# A nanobody against a PaaI family thioesterase

The surface this nanobody covers is a patch of β-strands and an adjoining loop on a PaaI family thioesterase from Eubacteriales. Threonines, charged side chains and a few rings line the strands, and the loop offers exposed backbone. Every structure and every effect on binding described here is predicted by computer, not measured.

The target sequence: MKKINPAHLAAMMSLTNSCPYYRLLGMRIVELGSGYSRVEMDVDMSKHGNPFGSVHGGAYASLIDVAAYWAAYSDQAEDAGMTSLDLAVTNLSMCRGGKLTAHGKAVKEGRSICLSEVTITDDTGKLIAHGTSKLLMLNGRQSAADALRAAGRSEVPPKFLNSENE

The starting nanobody: QVQLQESGGGLVQAGGSLRLSCAASGIDFKFSILAWYRQTPGKQRERIAIISAGNSTKYVDSVKGRFTISRDDAKNTMYLQMNSLIPEDTAVYYCNLLQYEGITKLQFWGRGTQVTVSS

Folding the sequences together gives this model.
């Protein structure tokens, strides 16, 4: 069993969190691991507000999209790419401030398709939104890590540690 | 079977401090929202502090600045540091753990620990 390299996950979070869309919304990946992700967004109504005084449903959709993708990331082969096929979002409660947390789980990690489920909660534990996303595995295509390396962003450590004693 | 067990309660003089602990078995804190509630006789159970999986915290005004919630996910243990205690803090304190499985709310409670603050 390959061990995921914590330095790899830290590098991927740091580099991804600096991308324009994450900065635009104030989204940040705060934890990754096998079959899971945690993504946070501090609500800023000047950025996230809809015309009726609540957080725009598109912000929930963005959080779900990000958390779903990254929940599937850690278990994939180092050279595997992924792309989103769909996104289903159910808006469950209004939100007008505080911190939103998206909890992503890889529910099914198939050879070609991964299904992720995401739950968004607020600071009080209230269920704000729920969603799913199917991700297509693109083995032998450019991985997220390779895309970042090709863009000259930073040195990204190997995804898996060498398990020489096993 | 999920079990939550509080400890650290007791009798303390006003102005004193106590540290409550809540240890869990049968469930992993890592993905959970954790909270402390308290209840005085004849009143509803009140959530006084909450901590997210990402260590974001919120407090009710009556304890803000005096109480600190924290978590140690490696030990599956949550804490409440209670400083500058006043008699009004006398209550049974409960540990609460919340997770979602899909849209289904899973909520678990400890048995409670008594805190008594003497004047």
């Amino acid at each position: 069993m390959k061990k995921i390299n914590p330095a790899h996950l830290a590098a991927m979070m740091s580099l991804t969190n600096s991308c324009p869309y994450y900065r635009l919304l104030g989204m940040r990946i705060v934890e990754l691991g096998s079959g899971y992700s945690r993504v946070e967004m501090d609500v800023d109504m000047s950025k996230h507000g809809n015309p009726f005084g609540s957080v725009h449903g598109g912000a929930y959709a963005s959080l779900i999209d990000v958390a779903a993708y990254w929940a599937a990331y850690s278990d994939q082969a180092e050279d595997a790419g992924m792309t989103s096929l769909d996104l289903a979002v159910t808006n469950l409660s209004m939100c007008r401030g505080g911190k939103l947390t998206a909890h992503g789980k890889a529910v099914k990690e198939g050879r070609s398709i991964c299904l992720s489920e995401v739950t968004i909660t607020d600071d009080t534990g209230k269920l704000i939104a729920h969603g799913t996303s199917k991700l297509l595995m693109l083995n032998g295509r450019q991985s997220a890590a390779d895309a970042l390396r090709a863009a000259g962003r930073s040195e990204v450590p190997p995804k898996f540690l060498n398990s020489e004693n096993e | 079977q999920v079990q939550l067990q509080e400890s650290g309660g007791g009798l303390v003089q006003a102005g004193g401090s106590l540290r409550l602990s809540c240890a869990a078995s049968g469930i992993d804190f890592k993905f959970s929202i954790l909270a402390w509630y308290r209840q005085t006789p004849g009143k509803q159970r009140e959530r006084i502090a909450i901590i997210s999986a990402g260590n974001s915290t919120k407090y009710v005004d009556s304890v803000k600045g005096r109480f600190t919630i924290s978590r140690d996910d490696a030990k599956n243990t949550m804490y409440l540091q209670m400083n500058s205690l006043i008699p009004e803090d006398t209550a049974v304190y409960y540990c609460n753990l919340l997770q979602y499985e899909g849209i289904t709310k899973l909520q678990f409670w400890g048995r409670g620990t008594q805190v008594t603050v003497s004047s």

Residues are numbered sequentially along each chain, without an antibody numbering scheme. Every substitution is in the binder, and each step is built on and compared with the best design so far.

## The three CDRs across the strands and loop

What follows from F31→I/A53→E/Y100→D? The binder's F31 lies against target Y36, and A53 touches target R38 and hydrogen-bonds to it through the backbone. Y100 covers target T119, T121 and L127 while bonding to the backbone of G125 and L127. The step is predicted to be very harmful, and no reliable pose emerges. Losing two aromatic rings may be costly, but the substitutions cannot be judged separately.

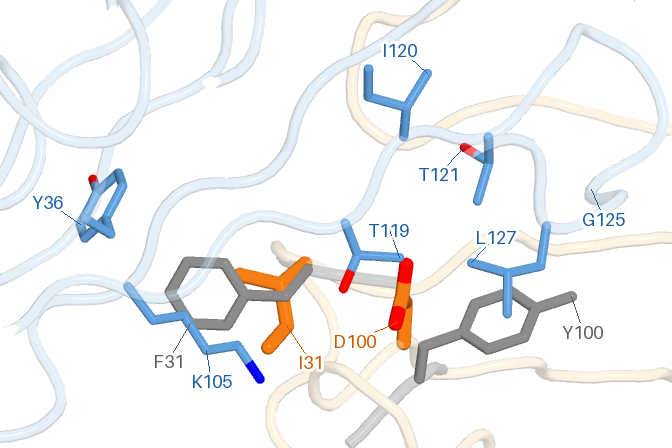
Y100→D and F31→I are laid onto the earlier pose near target Y36, T121 and L127, with old side chains gray, new ones orange and target residues blue. The close-ups each come from a single predicted structure, whose polar contacts are dashed; some don't hold up in repeat predictions, and the text doesn't count them.

What about G54→V alone, where the CDR2 glycine only grazes target R38 and E40? This is predicted to be very harmful, leaving the binder without a dependable placement. Glycine takes little room and allows backbone angles that valine resists, so either crowding or loop strain could be responsible.

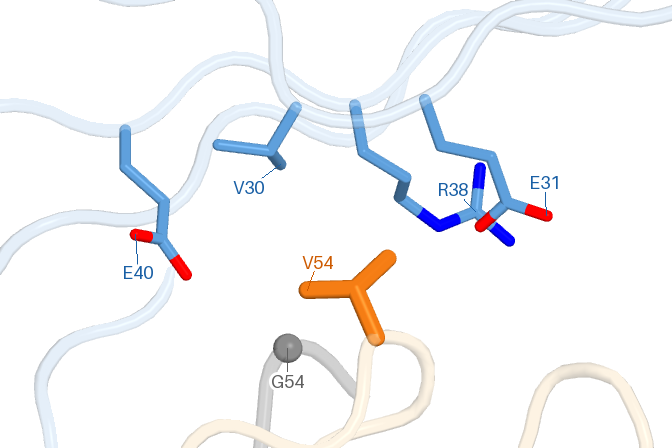
G54→V is shown with target E31, R38 and E40.

How does I33→Y/G54→S/Y100→M fare? The binder's I33 rests on target T121 and G125, which Y100 also touches, and G54 skims R38 and E40. The combination is predicted to be severely harmful, with no convincing complex. Methionine cannot make the bonds of a tyrosine hydroxyl, though the added bulk at 33 or 54 may matter as much.

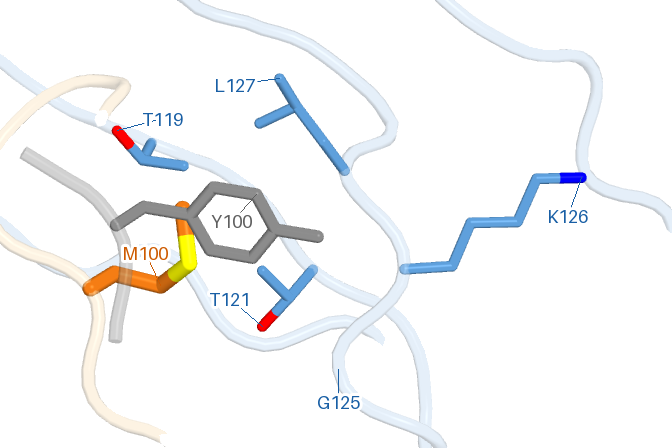
Y100→M is shown with target T119, T121, G125 and L127.

Suppose the step is A53→L/G54→N/G102→F? The binder's A53 and G54 sit by target R38, and the backbone of G102 bonds to target T119. The result is predicted to be very harmful, and the pose becomes uncertain. Two glycines go at once, which may distort both CDR2 and CDR3.

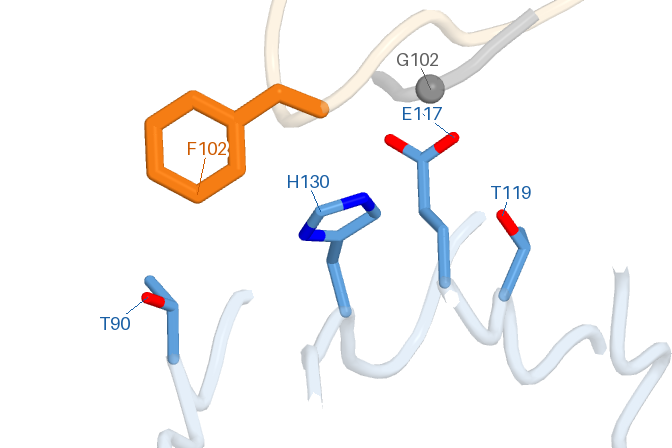
G102→F is shown with target E117, T119 and H130.

What does I33→A/K58→R/Y100→H do? The binder's I33 and Y100 share target T121 and G125, while K58 forms a salt bridge with target D123. The set is predicted to be strongly harmful and yields no trustworthy pose. Arginine keeps the charge, so the smaller side chains over T121 are plausible suspects, though neither is isolated.

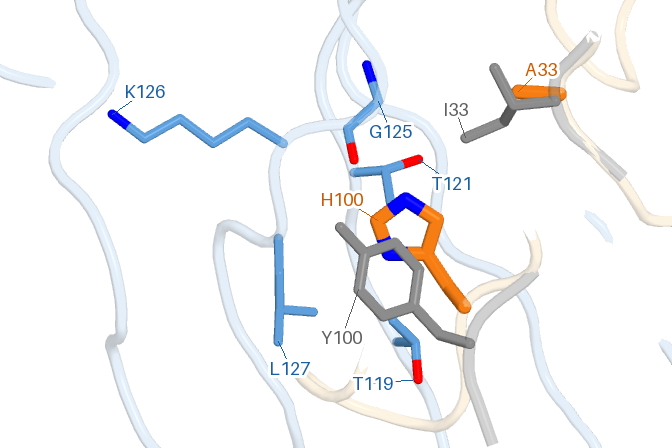
Y100→H and I33→A are overlaid on the earlier pose beside target T121, G125 and L127.

And K30→R/G54→E/K58→T? The binder's K30 touches and hydrogen-bonds to target Y36, G54 lies near R38 and E40, and K58 pairs with D123. This step is predicted to be very harmful, with no clear docking position. It gives up a salt bridge and puts an acid near target E40, and either could contribute.

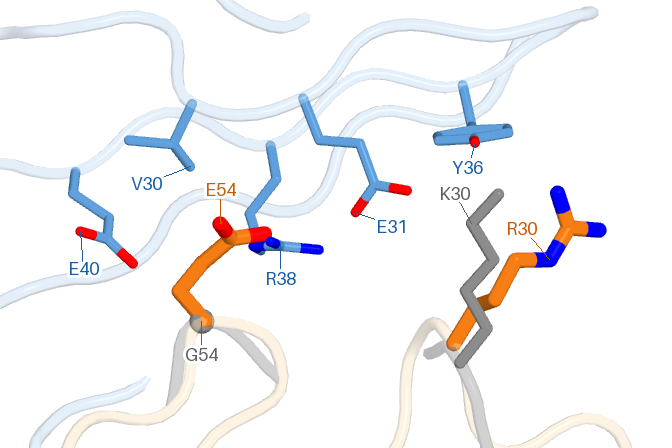
G54→E and K30→R are placed on the earlier pose near target Y36, R38 and E40.

Where does G54→S/Y100→R lead, replacing the glycine by target R38 and the ring over target T121 and L127? The pair is predicted to be severely harmful, and no firm pose is found. Arginine may be a poor match for those uncharged neighbors, but the loss of glycine could also account for the result. The starting nanobody remains the best design so far.

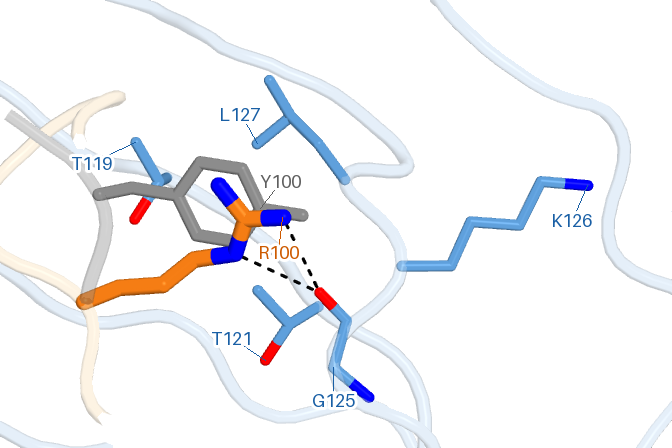
Y100→R is shown with target T119, T121, G125 and L127.

## CDR2 between target R38 and D123

What happens with A53→L/K58→R, where the alanine touches target R38 and the lysine pairs with target D123? The step is predicted to be helpful, and both substitutions are carried forward. L53 reaches beyond R38 to target T101 and H103, while R58 keeps the salt bridge and also touches T124. The backbone bond to R38 goes, as do binder R47's packing on T124 and Y100's bond to L127. Wider coverage probably outweighs these losses, though neither substitution can claim the gain alone. Both appeared in earlier harmful steps, which shows how companions can mask a usable substitution.

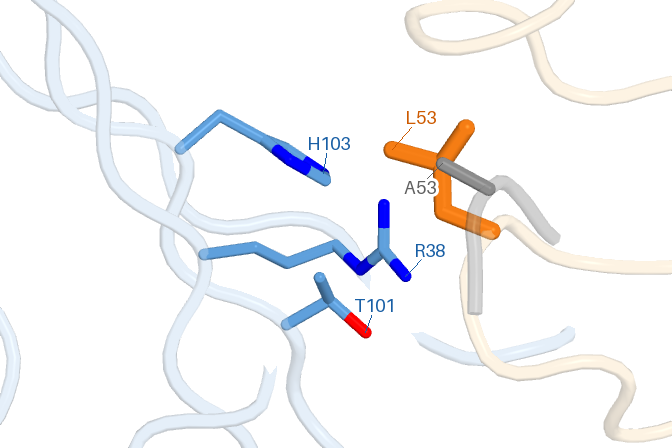
A53→L is shown with target R38, T101 and H103.

What comes of S56→V, at a serine that now just brushes target K99 and D123? It is predicted to be helpful and joins the best design so far. Valine packs against both residues. Binder G54 gains a backbone bond to target T101 and Y100 recovers its bond to L127, although R58 leaves T124. Even charged residues have carbon stems, and a compact nonpolar group likely fits against them better than serine does.

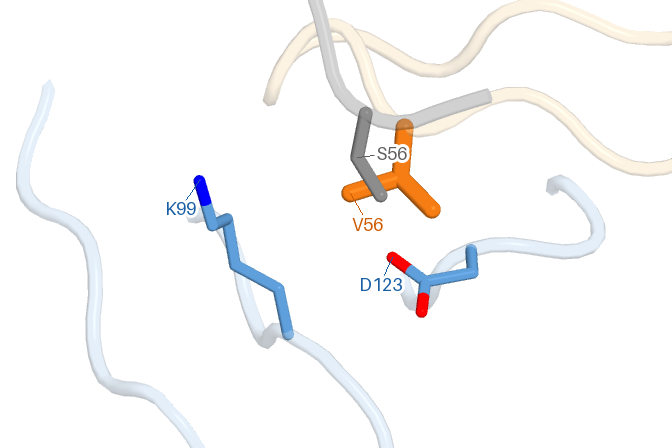
S56→V is shown with target K99 and D123.

## CDR3 beside target G125, L127 and H130

What is the effect of I103→F, where the binder's isoleucine nestles against target L127 and H130? The swap is predicted to be very harmful, with no credible pose. Both side chains are hydrophobic, so shape is the likelier cause: a broad, rigid ring may not fit where the branched chain does.

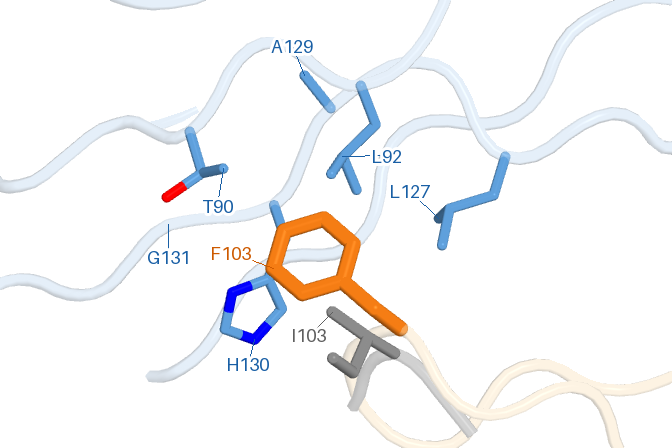
I103→F is laid onto the earlier pose near target L92, L127 and H130.

How about L98→Y, at a leucine resting on target G125? This is predicted to be harmless, ranking about level, and is not kept. Y98 still packs on G125 and adds a hydrogen bond to its backbone, and binder R58 touches T124 again. However, Y100 loses its bonds to G125 and L127, so the gains and losses seem to cancel.

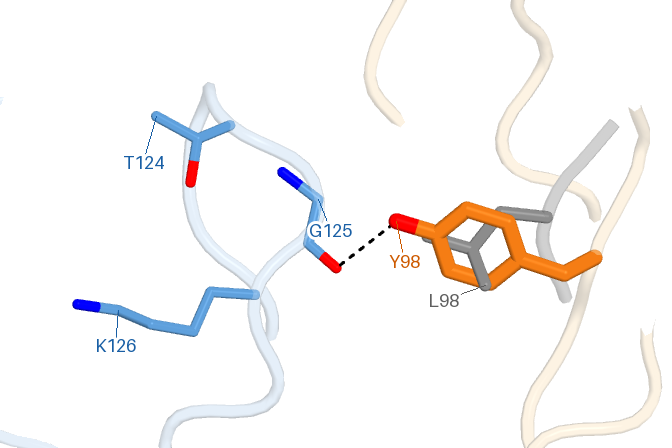
L98→Y is shown with target T124, G125 and K126.

## The CDRs around target D123, the loop and the strands

What does S52→G/V56→S/R58→K bring? All three binder residues touch target D123, with V56 also on K99 and R58 making the salt bridge. The step is predicted to be harmful, though a pose survives. K58 keeps the bridge, but G52 has no lasting contact and S56 hardly reaches K99. Binder L53 shifts from target T101 toward H103, and G54 loses its backbone bonds to K99 and T101. CDR2 appears to loosen, consistent with the earlier gain from valine.

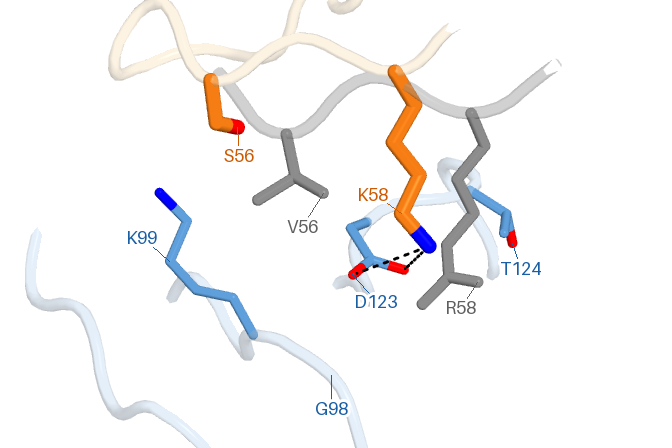
R58→K and V56→S are shown with target K99, D123 and T124.

What of G102→Y, where the glycine now makes only glancing contact with target E117, T119 and H130? It is predicted to be very harmful, and the binder has no reliable placement. As with the earlier phenylalanine, a large ring may crowd the strands or disturb the turn of CDR3. Light contact need not mean spare room.

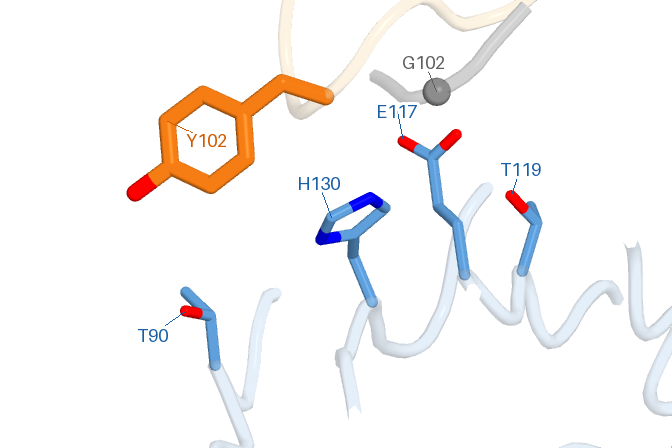
G102→Y is shown with target E117, T119 and H130.

How does F31→L/R58→S turn out? The binder's F31 now lies against target Y36 and H103, and R58 pairs with D123. Together the substitutions are predicted to be strongly harmful, giving no convincing complex. A ring and a salt bridge vanish from separate parts of the interface, and their shares of the loss are unknown.

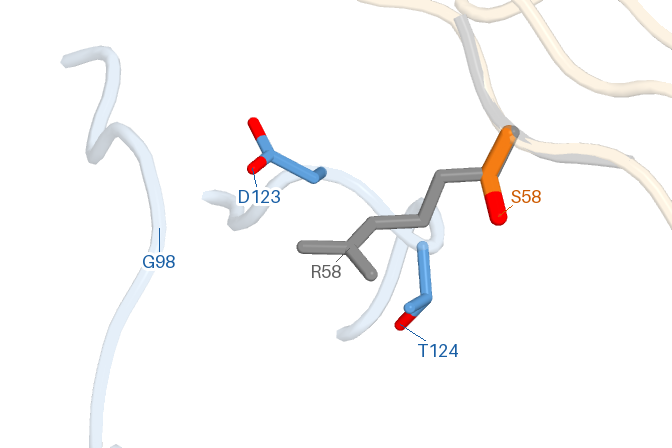
R58→S is overlaid on the earlier pose near target D123 and T124.

What does Y100→M do by itself, given that the tyrosine covers target T121 and L127 and bonds to the backbone of G125 and L127? It is predicted to be very harmful, with no dependable pose. This isolates position 100 and suggests that a flexible hydrophobic chain cannot replace a flat ring tipped with a hydroxyl. Aspartate, histidine and arginine also lack that combination.

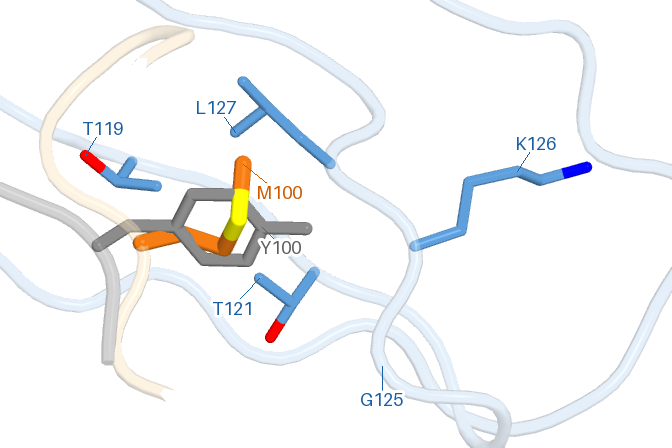
Y100→M is placed on the earlier pose beside target T121, G125 and L127.

And S52→G on its own, at the serine touching target D123? This is predicted to be severely harmful, leaving the pose unresolved. Serine may help hold CDR2 in shape. Yet the same substitution retained a pose alongside V56→S/R58→K, and the contacts do not explain why it does worse alone.

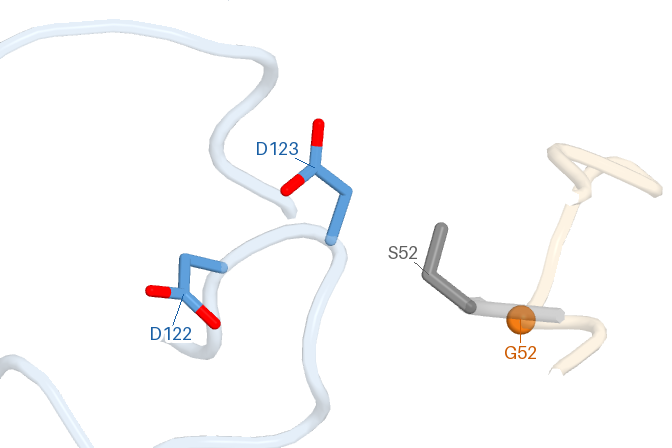
S52→G is shown with target D122 and D123.

## CDR1 and CDR2 at target E31, Y36 and T124

What results from F31→H/L34→A/Q99→E? The binder's F31 leans on target Y36 and H103, while its L34 and Q99 have no regular contact with the target. The step is predicted to be helpful, and all three substitutions are kept. H31 preserves the ring's packing and adds a hydrogen bond to target E31, whereas A34 and E99 stay out of contact. Binder L53 regains a backbone bond to R38, but K30 loses its bond to Y36, and binder E101 loses a salt bridge to target K105. A polar ring suits a site with both aromatic and acidic neighbors, though indirect effects of the other two substitutions cannot be excluded.

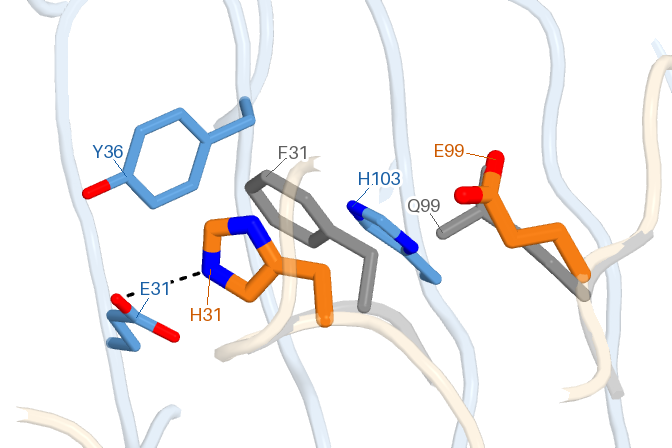
F31→H and Q99→E are shown with target E31, Y36 and H103.

What happens under K30→F/I50→N? The binder's K30 now forms a salt bridge with target E31, and I50 rests on target T124. The pair is predicted to be very harmful, and no trustworthy pose appears. One substitution removes a complementary charge and the other replaces nonpolar packing with an amide, so either may be responsible.

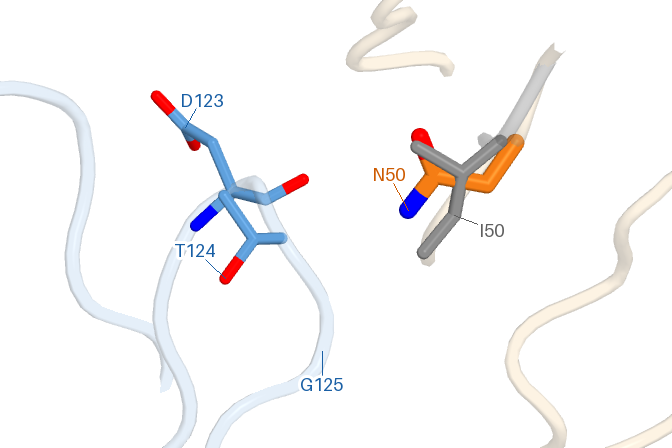
I50→N is laid onto the earlier pose near target D123, T124 and G125.

## The whole interface

The best design overall carries F31→H/L34→A/A53→L/S56→V/K58→R/Q99→E. It is predicted to be a large improvement on the start, although its modelled interface is only moderately certain.

Its sequence: QVQLQESGGGLVQAGGSLRLSCAASGIDFKHSIAAWYRQTPGKQRERIAIISLGNVTRYVDSVKGRFTISRDDAKNTMYLQMNSLIPEDTAVYYCNLLEYEGITKLQFWGRGTQVTVSS

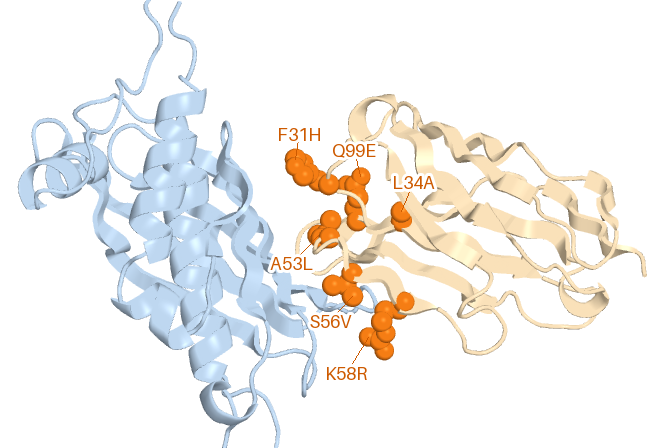
The final complex shows the target in pale blue and the binder in pale orange, with side chains that differ from the start as orange spheres.

What, then, does this target want from a binder? The predictions favor a firm hold on its D123–L127 loop. Binder Y100 supplies a ring for packing and hydrogen bonds to the loop's backbone, with I33, I50 and L98 packing nearby and framework R47 bonding to the backbone of T124. Around target D123, they favor serine at 52, a compact nonpolar side chain at 56 and a positive one at 58, although R58 shows only packing in the final model.

On the strands, the predictions favor leucine at binder position 53 over target T101, and a branched aliphatic chain at 103 against L127 and H130. Near target E31 and Y36, they favor lysine at 30 and a ring that can hydrogen-bond at 31. The preferences at 30, 31, 53 and 58 rest on combined substitutions and are less secure.

The predictions argue against replacing Y100 or G54, putting large rings at 102 or 103, and trimming S52 to glycine. They also give no reason to add a hydrogen bond at 98 if it costs those that Y100 already makes.